Biochemist: The target is a DUF4286 domain-containing protein from Parapedobacter: MYLYNATLIAESDIGETVRTYLTERLVYEAEGGGTDLFFLEMLDSPHDGVTYCIQLRAENRDAITLFQETHLAAIRTQLETAYAGKILFFDSIMKYLNS

The starting nanobody, numbered sequentially, is: QVQLVESGGGLVQAGGSLRLSCAASGSFRSILQMGWYRQAPGKQREVVATSSDRGVTAYADSVKGRFTISRDNDKNTVDLQMNNLKPEDTADYYCRAFALISPQYPESYWGQGTQVTVSS

Backbone model:
């Protein structure tokens, strides 16, 4: 069992627009696939702007790779092109050790 | 820590070309975004061009079609090819990098700047 976490930091002036886009975009993915996709805001972030997380719980790494190459790639292209210099993105894959 | 070393600025006639280069070095996990910013006298610093670690580029409207950003992830360099330069491109040009030092905390780094002067 793996947890994929994608972190997106948006400058404050676009924070609400990014939230609206991600909320709508990820509703479609939930309708198409399942209950293991989560959209979160990081509280008490040490960085300026708004920090969002997109999390996927997956049985195997191939499911994470598919999500990265399809949905996440499209999301990144849209946001990074529309808001050049105002979006930072980074991610990690973690393995569950308890469960 | 990350150090950014810039080069390529100078004096050029309107219509001319310059190539700016920036190299990142130091201790980091990855560099998320590199870009070029500029500041003209009495104005705020503005973005000129950015390149993500996936090669997604974006440009300010005022430079589209004239400037080209390119990034080499293996060398951690970012270059700005500036063609058809205009007097209004005169500014201090700054390299910026957002680097992931720890898994959860990106930091922003700036170069010292390089002056570009475009004479009419």
């Amino acid at each position: 069992m793996y947890l994929y976490n994608a972190t997106l930091i948006a400058e404050s002036d676009i924070g609400e627009t990014v939230r609206t886009y991600l909320t709508e975009r990820l509703v479609y993915e939930a309708e198409g696939g399942g209950t293991d996709l989560f959209f979160l805001e990081m509280l008490d972030s040490p960085h300026d702007g708004v920090t969002y997380c997109i999390q996927l719980r997956a049985e195997n790494r191939d499911a994470i790779t598919l999500f990265q190459e399809t949905h996440l790639a499209a999301i990144r292209t849209q946001l990074e092109t529309a808001y050049a210099g105002k979006i930072l993105f980074f991610d990690s894959i973690m393995k569950y050790l308890n469960s | 820590q990350v150090q950014l070393v810039e080069s390529g600025g100078g004096l050029v006639q309107a219509g001319g070309s310059l190539r700016l280069s920036c190299a990142a070095s130091g201790s980091f996990r990855s560099i998320l975004q590199m870009g070029w910013y500029r500041q003209a006298p009495g104005k705020q610093r503005e973005v000129v061009a950015t390149s993500s670690d996936r090669g997604v580029t974006a440009y300010a409207d005022s430079v589209k079609g004239r400037f080209t950003i390119s990034r080499d992830n293996d060398k951690n360099t970012v270059d700005l090819q500036m063609n058809n330069l205009k007097p209004e491109d005169t500014a201090d040009y700054y390299c910026r990098a957002f680097a992931l030092i720890s898994p959860q905390y990106p930091e922003s780094y700036w170069g010292q700047g390089t002056q570009v002067t475009v004479s009419s």

Structural biologist: The structures are computed rather than measured, as is every verdict on whether binding rises, falls or holds.

Biochemist: What does F98L do in the binder's CDR3?

Structural biologist: It comes out behind in the prediction. Phe98 packs against the target's strand residue Leu88, whereas the mutant cannot be placed with confidence. The broad aromatic ring may matter here.

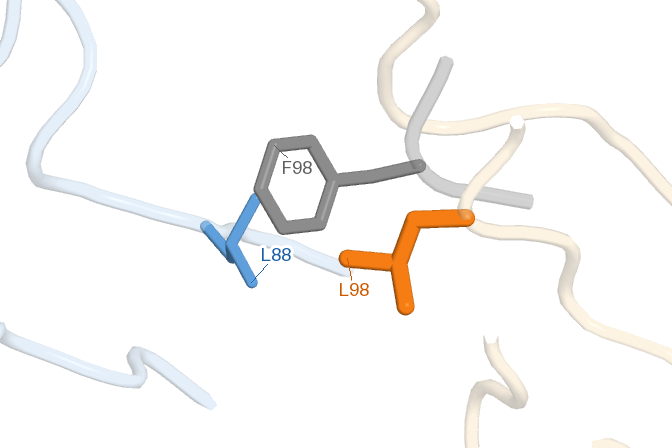
F98L beside Leu88, with the old side chain gray, the new one orange and the target blue. These views use one predicted model apiece and draw its polar contacts as dashes; the text follows the consensus of the predictions, so the two can differ.

Biochemist: And L32I, in CDR1?

Structural biologist: That is expected to be a stronger binder, and becomes the incumbent. Leu32 touches the target's Phe90, while Ile32 reaches both Phe90 and Leu88. Branching nearer the backbone probably suits this hydrophobic patch. The binder's Tyr105 also gains contact with target His47.

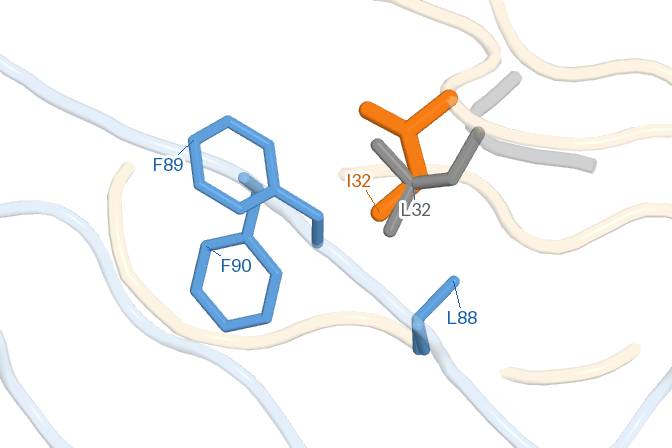
L32I with target Leu88, Phe89 and Phe90.

Biochemist: What about S52R, in CDR2?

Structural biologist: The prediction puts it far behind. Ser52 hydrogen-bonds to Glu80 on a target helix. Arginine could in principle pair with that acid, but no reliable pose emerges, perhaps because it is too long.

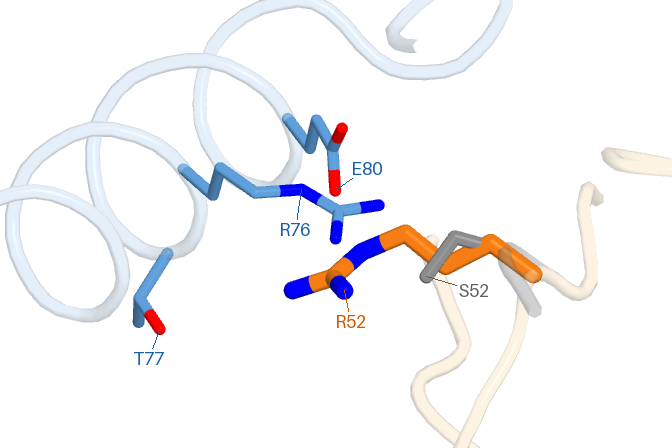
S52R with target Arg76, Thr77 and Glu80.

Biochemist: Suppose CDR3 takes Y105Q+P106S.

Structural biologist: Predicted binding holds about level, so the incumbent stays. Tyr105 rests on the target's His47, and Pro106 on His47, Leu88 and Phe90. Gln105 only grazes His47 and Phe90, while Ser106 makes a backbone hydrogen bond to His47, which may offset the lost packing.

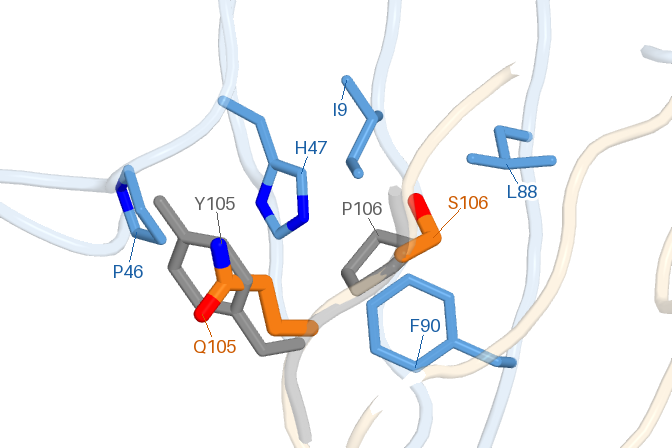
Y105Q+P106S with target Ile9, Pro46, His47, Leu88 and Phe90.

Biochemist: How does A58S fare in CDR2?

Structural biologist: A weaker binder is expected. Ala58 sits against the target's Thr81 and Ala84. Serine keeps Ala84 and hydrogen-bonds to its backbone, and binder Pro106 reaches target Ile9. However, the binder's Gln33, Val47 and Ser52 lose their contacts with Ile87, Ala84 and Glu80, respectively. The new bond seems not to repay that disruption.

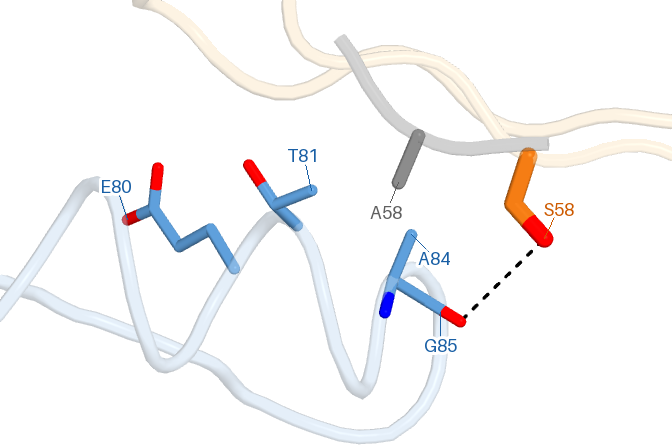
A58S with target Glu80, Thr81, Ala84 and Gly85.

Biochemist: What of V56I, in the same loop?

Structural biologist: This mutant comes out ahead in the prediction and is carried forward. Val56 packs against the target's Glu80, and isoleucine extends that to Arg76 and Thr77. Covering more of the helix apparently outweighs losing the hydrogen bond from binder Ser52 to Glu80.

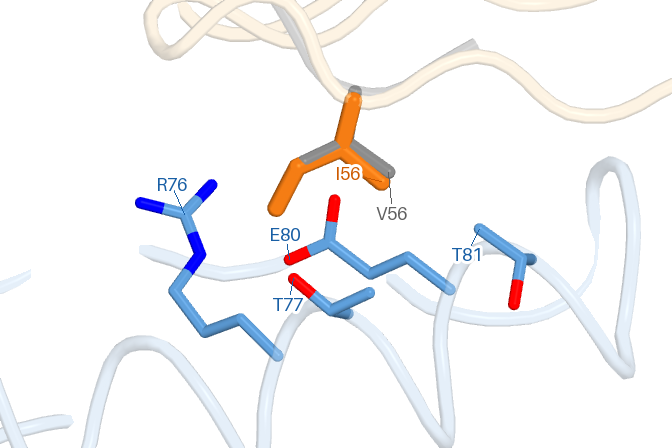
V56I with target Arg76, Thr77, Glu80 and Thr81.

Biochemist: And S52P+A58Q together?

Structural biologist: They fall far behind in the prediction. In the incumbent, Ser52 skims the target's Arg76 and Glu80, and Ala58 meets Thr81 and Ala84. The mutant has no dependable pose. Proline might distort CDR2, or glutamine might crowd the helix.

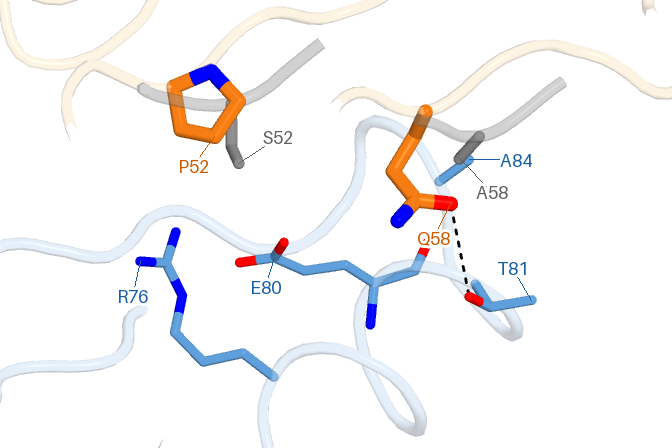
S52P+A58Q with target Arg76, Glu80, Thr81 and Ala84.

Biochemist: What happens with T50N+Y105F?

Structural biologist: Much weaker binding is predicted. In CDR2, Thr50 hardly reaches the target's Ala84 and Gly85, while Asn50 presses on Gly85. Phe105 keeps tyrosine's contacts with target Pro46 and His47. The binder's Ile56 loses Arg76 and Thr77, so asparagine may unsettle CDR2, though neither mutation is isolated.

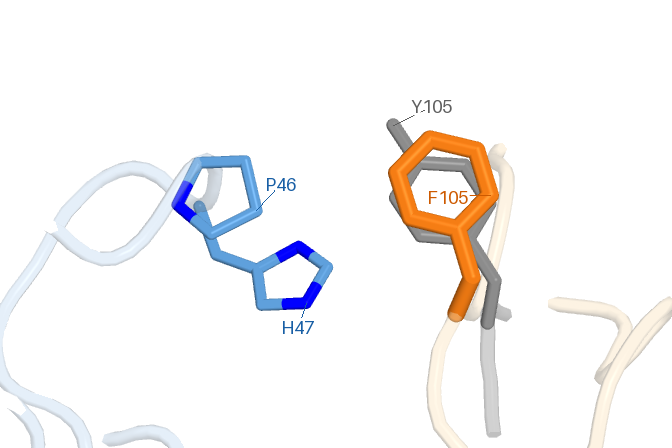
Y105F with target Pro46 and His47.

Biochemist: How about R54G+P106V, spanning CDR2 and CDR3?

Structural biologist: The pair comes out ahead in the prediction, giving a new incumbent. Arg54 lies against the target's Arg76, which glycine scarcely touches, plausibly relieving repulsion between positive charges. Val106 keeps proline's contact with target Phe90, gives up packing on Leu88 and His47, and forms a backbone hydrogen bond to His47. Binder Ser52 also regains its bond to Glu80. The credit cannot be divided.

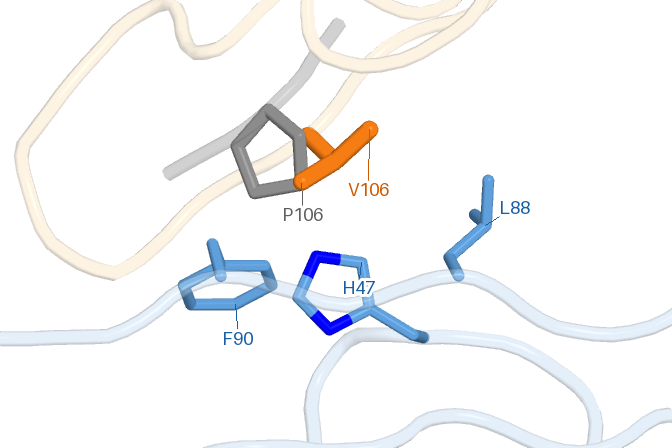
P106V with target His47, Leu88 and Phe90.

Biochemist: Does L100K change things in CDR3?

Structural biologist: Predicted binding is essentially unchanged, and the incumbent stands. Leu100 packs against the target's Phe90, whereas lysine hydrogen-bonds to the backbone of Asp91. The binder's framework Val47 also picks up target Gly85. The exchange looks even.

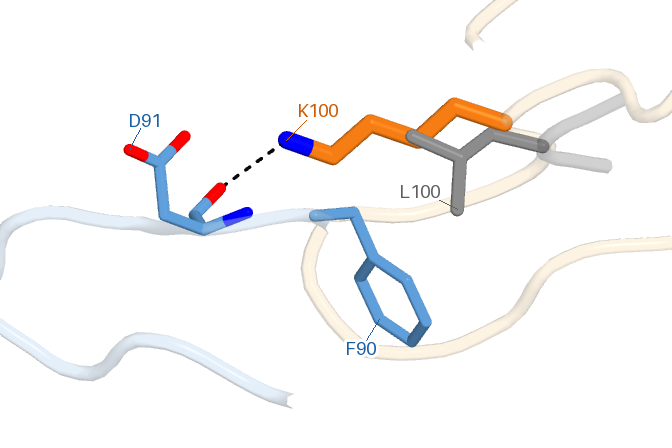
L100K with target Phe90 and Asp91.

Biochemist: And Y105E?

Structural biologist: It roughly ties in the prediction and is not kept. Tyr105 covers the target's Pro46 and His47, but glutamate only brushes His47, and binder Val106 loses its bond to that histidine. These loop contacts seem dispensable.

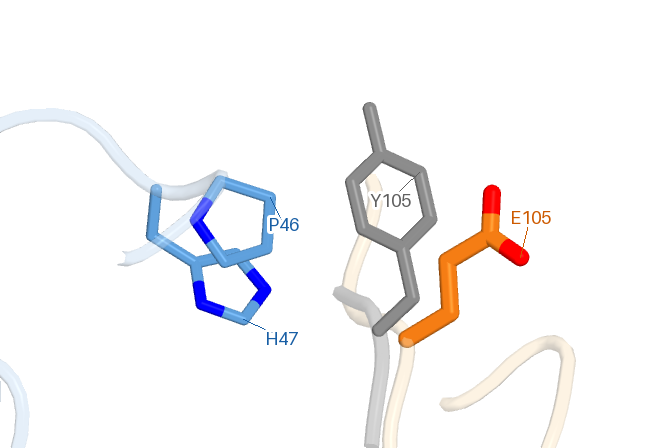
Y105E with target Pro46 and His47.

Biochemist: What about F98L+Y105W?

Structural biologist: That is expected to be a far weaker binder. Leu98 still meets the target's Leu88, and Trp105 keeps Pro46 but drops His47. In CDR1, Ile32 and Gln33 both lose Leu88, and Gln33 loses its bond to the backbone of target Ile87. Phe98 may support these neighbours, consistent with F98L alone, though tryptophan could contribute.

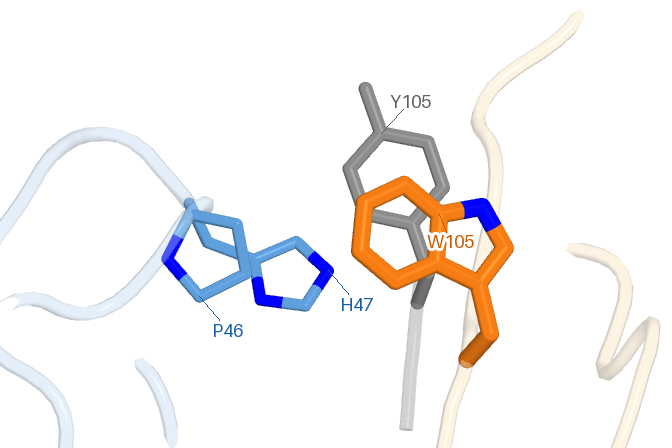
Y105W with target Pro46 and His47.

Biochemist: Where does G54L+I56F land?

Structural biologist: Far behind, in the prediction. Leu54 adds packing on the target's Arg76, while Phe56 trades Arg76 for Thr81, keeping Thr77 and Glu80. Binder Thr50 gains Gly85, but Val47 loses Ala84 and Ala58 loses Thr81. The combined bulk may unseat CDR2.

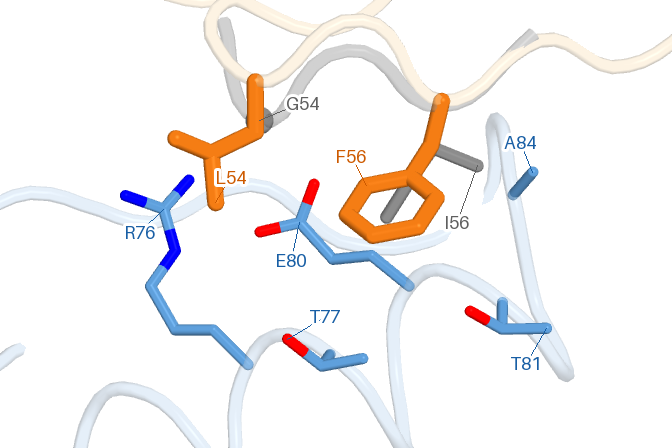
G54L+I56F with target Arg76, Thr77, Glu80, Thr81 and Ala84, the old binder laid onto the new pose.

Biochemist: And Q33D+S52G?

Structural biologist: Predicted binding is much weaker, and the pose shifts. Gln33 bonds to the target's Ile87 backbone and packs on Leu88, while Ser52 bonds to Arg76 and Glu80. Asp33 instead hydrogen-bonds to target Tyr21, forms a salt bridge with Arg25 and touches Gln78, which Gly52 just skims. Binder Asp53 loses its salt bridge to Arg76, Ile32 loses Leu88, and Tyr105 loses His47. The original polar contacts probably help position the binder.

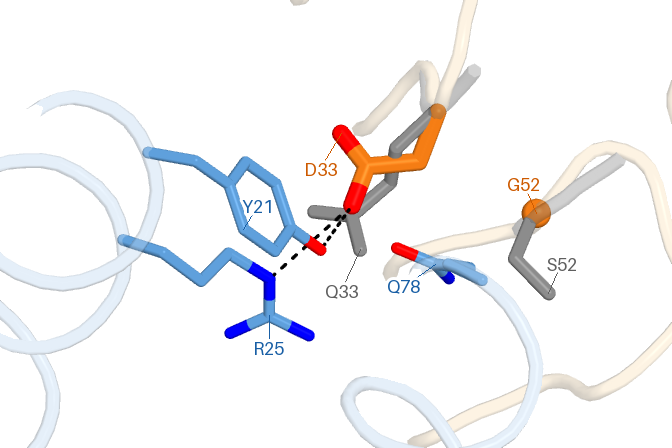
Q33D+S52G with target Tyr21, Arg25 and Gln78, the old binder laid onto the new pose.

Biochemist: What does P103G do in CDR3?

Structural biologist: The prediction shows little difference, so proline stays. Both residues make only glancing contact with the target's Phe90. Binder Asp53 swaps its salt bridge with Arg76 for a backbone hydrogen bond, at no evident cost.

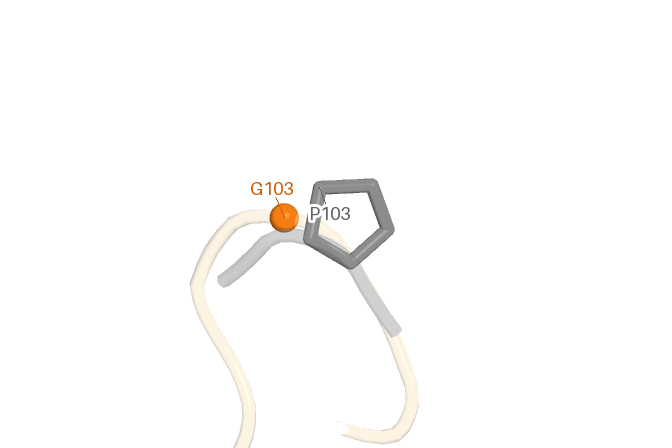
P103G, with no target residue close enough to be drawn.

Biochemist: How does G54F compare?

Structural biologist: It comes out behind in the prediction. Unlike glycine, the ring packs on the target's Ala73 and Arg76, but binder Ile56 loses Arg76. The ring may simply displace a better contact.

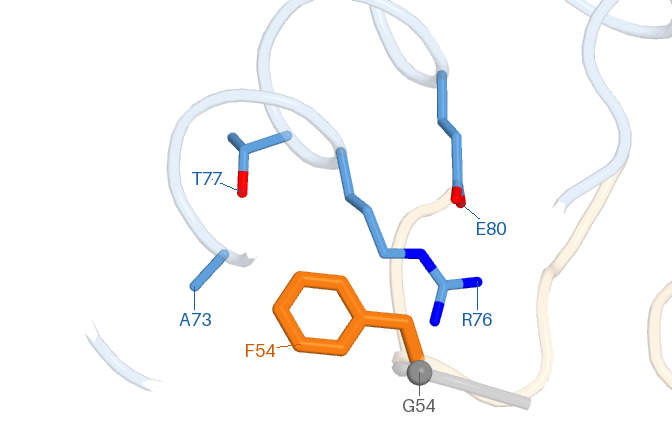
G54F with target Ala73, Arg76, Thr77 and Glu80.

Biochemist: And G54Y+L100V?

Structural biologist: A much weaker binder is expected. Tyr54 also reaches the target's Ala73 and Arg76, while the shorter Val100 nearly loses leucine's contact with Phe90. Either bulk at 54 or reduced packing at 100 could be responsible.

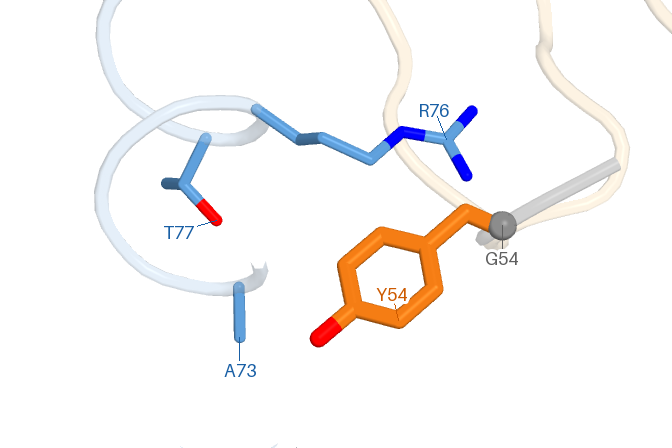
G54Y with target Ala73, Arg76 and Thr77.

Biochemist: Which design is best overall?

Structural biologist: The one carrying L32I+R54G+V56I+P106V. It comes out far ahead of the start in the prediction, with a confidently modelled interface.

Its sequence is: QVQLVESGGGLVQAGGSLRLSCAASGSFRSIIQMGWYRQAPGKQREVVATSSDGGITAYADSVKGRFTISRDNDKNTVDLQMNNLKPEDTADYYCRAFALISPQYVESYWGQGTQVTVSS

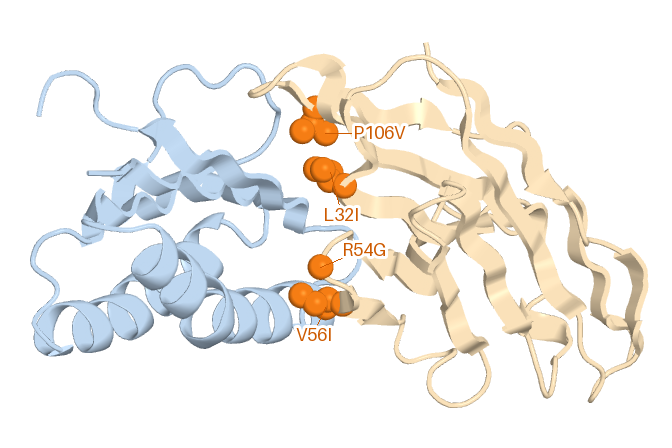
The final complex, with the target pale blue, the binder pale orange and the changed side chains as orange spheres.

Biochemist: So what does this target want from a binder?

Structural biologist: The predictions favor hydrophobic cover for the target's Leu88 and Phe90, supplied by the binder's Ile32, Phe98, Leu100 and Val106, with Gln33 bonding to the Ile87 backbone. Along the target helix, they favor a small polar Ser52 bonding to Arg76 and Glu80, Asp53 near Arg76, and a branched Ile56 across Arg76, Thr77 and Glu80. A compact Ala58 suits Thr81 and Ala84, with framework Val47 also on Ala84. Glycine is the best-supported choice at 54, although it arrives together with Val106.

The binder has more freedom in parts of CDR3, tolerating lysine at 100, glycine at 103 and glutamate at 105. The predictions argue against leucine at 98, arginine at 52, serine at 58 and bulky side chains at 54, especially where a new contact costs an established one.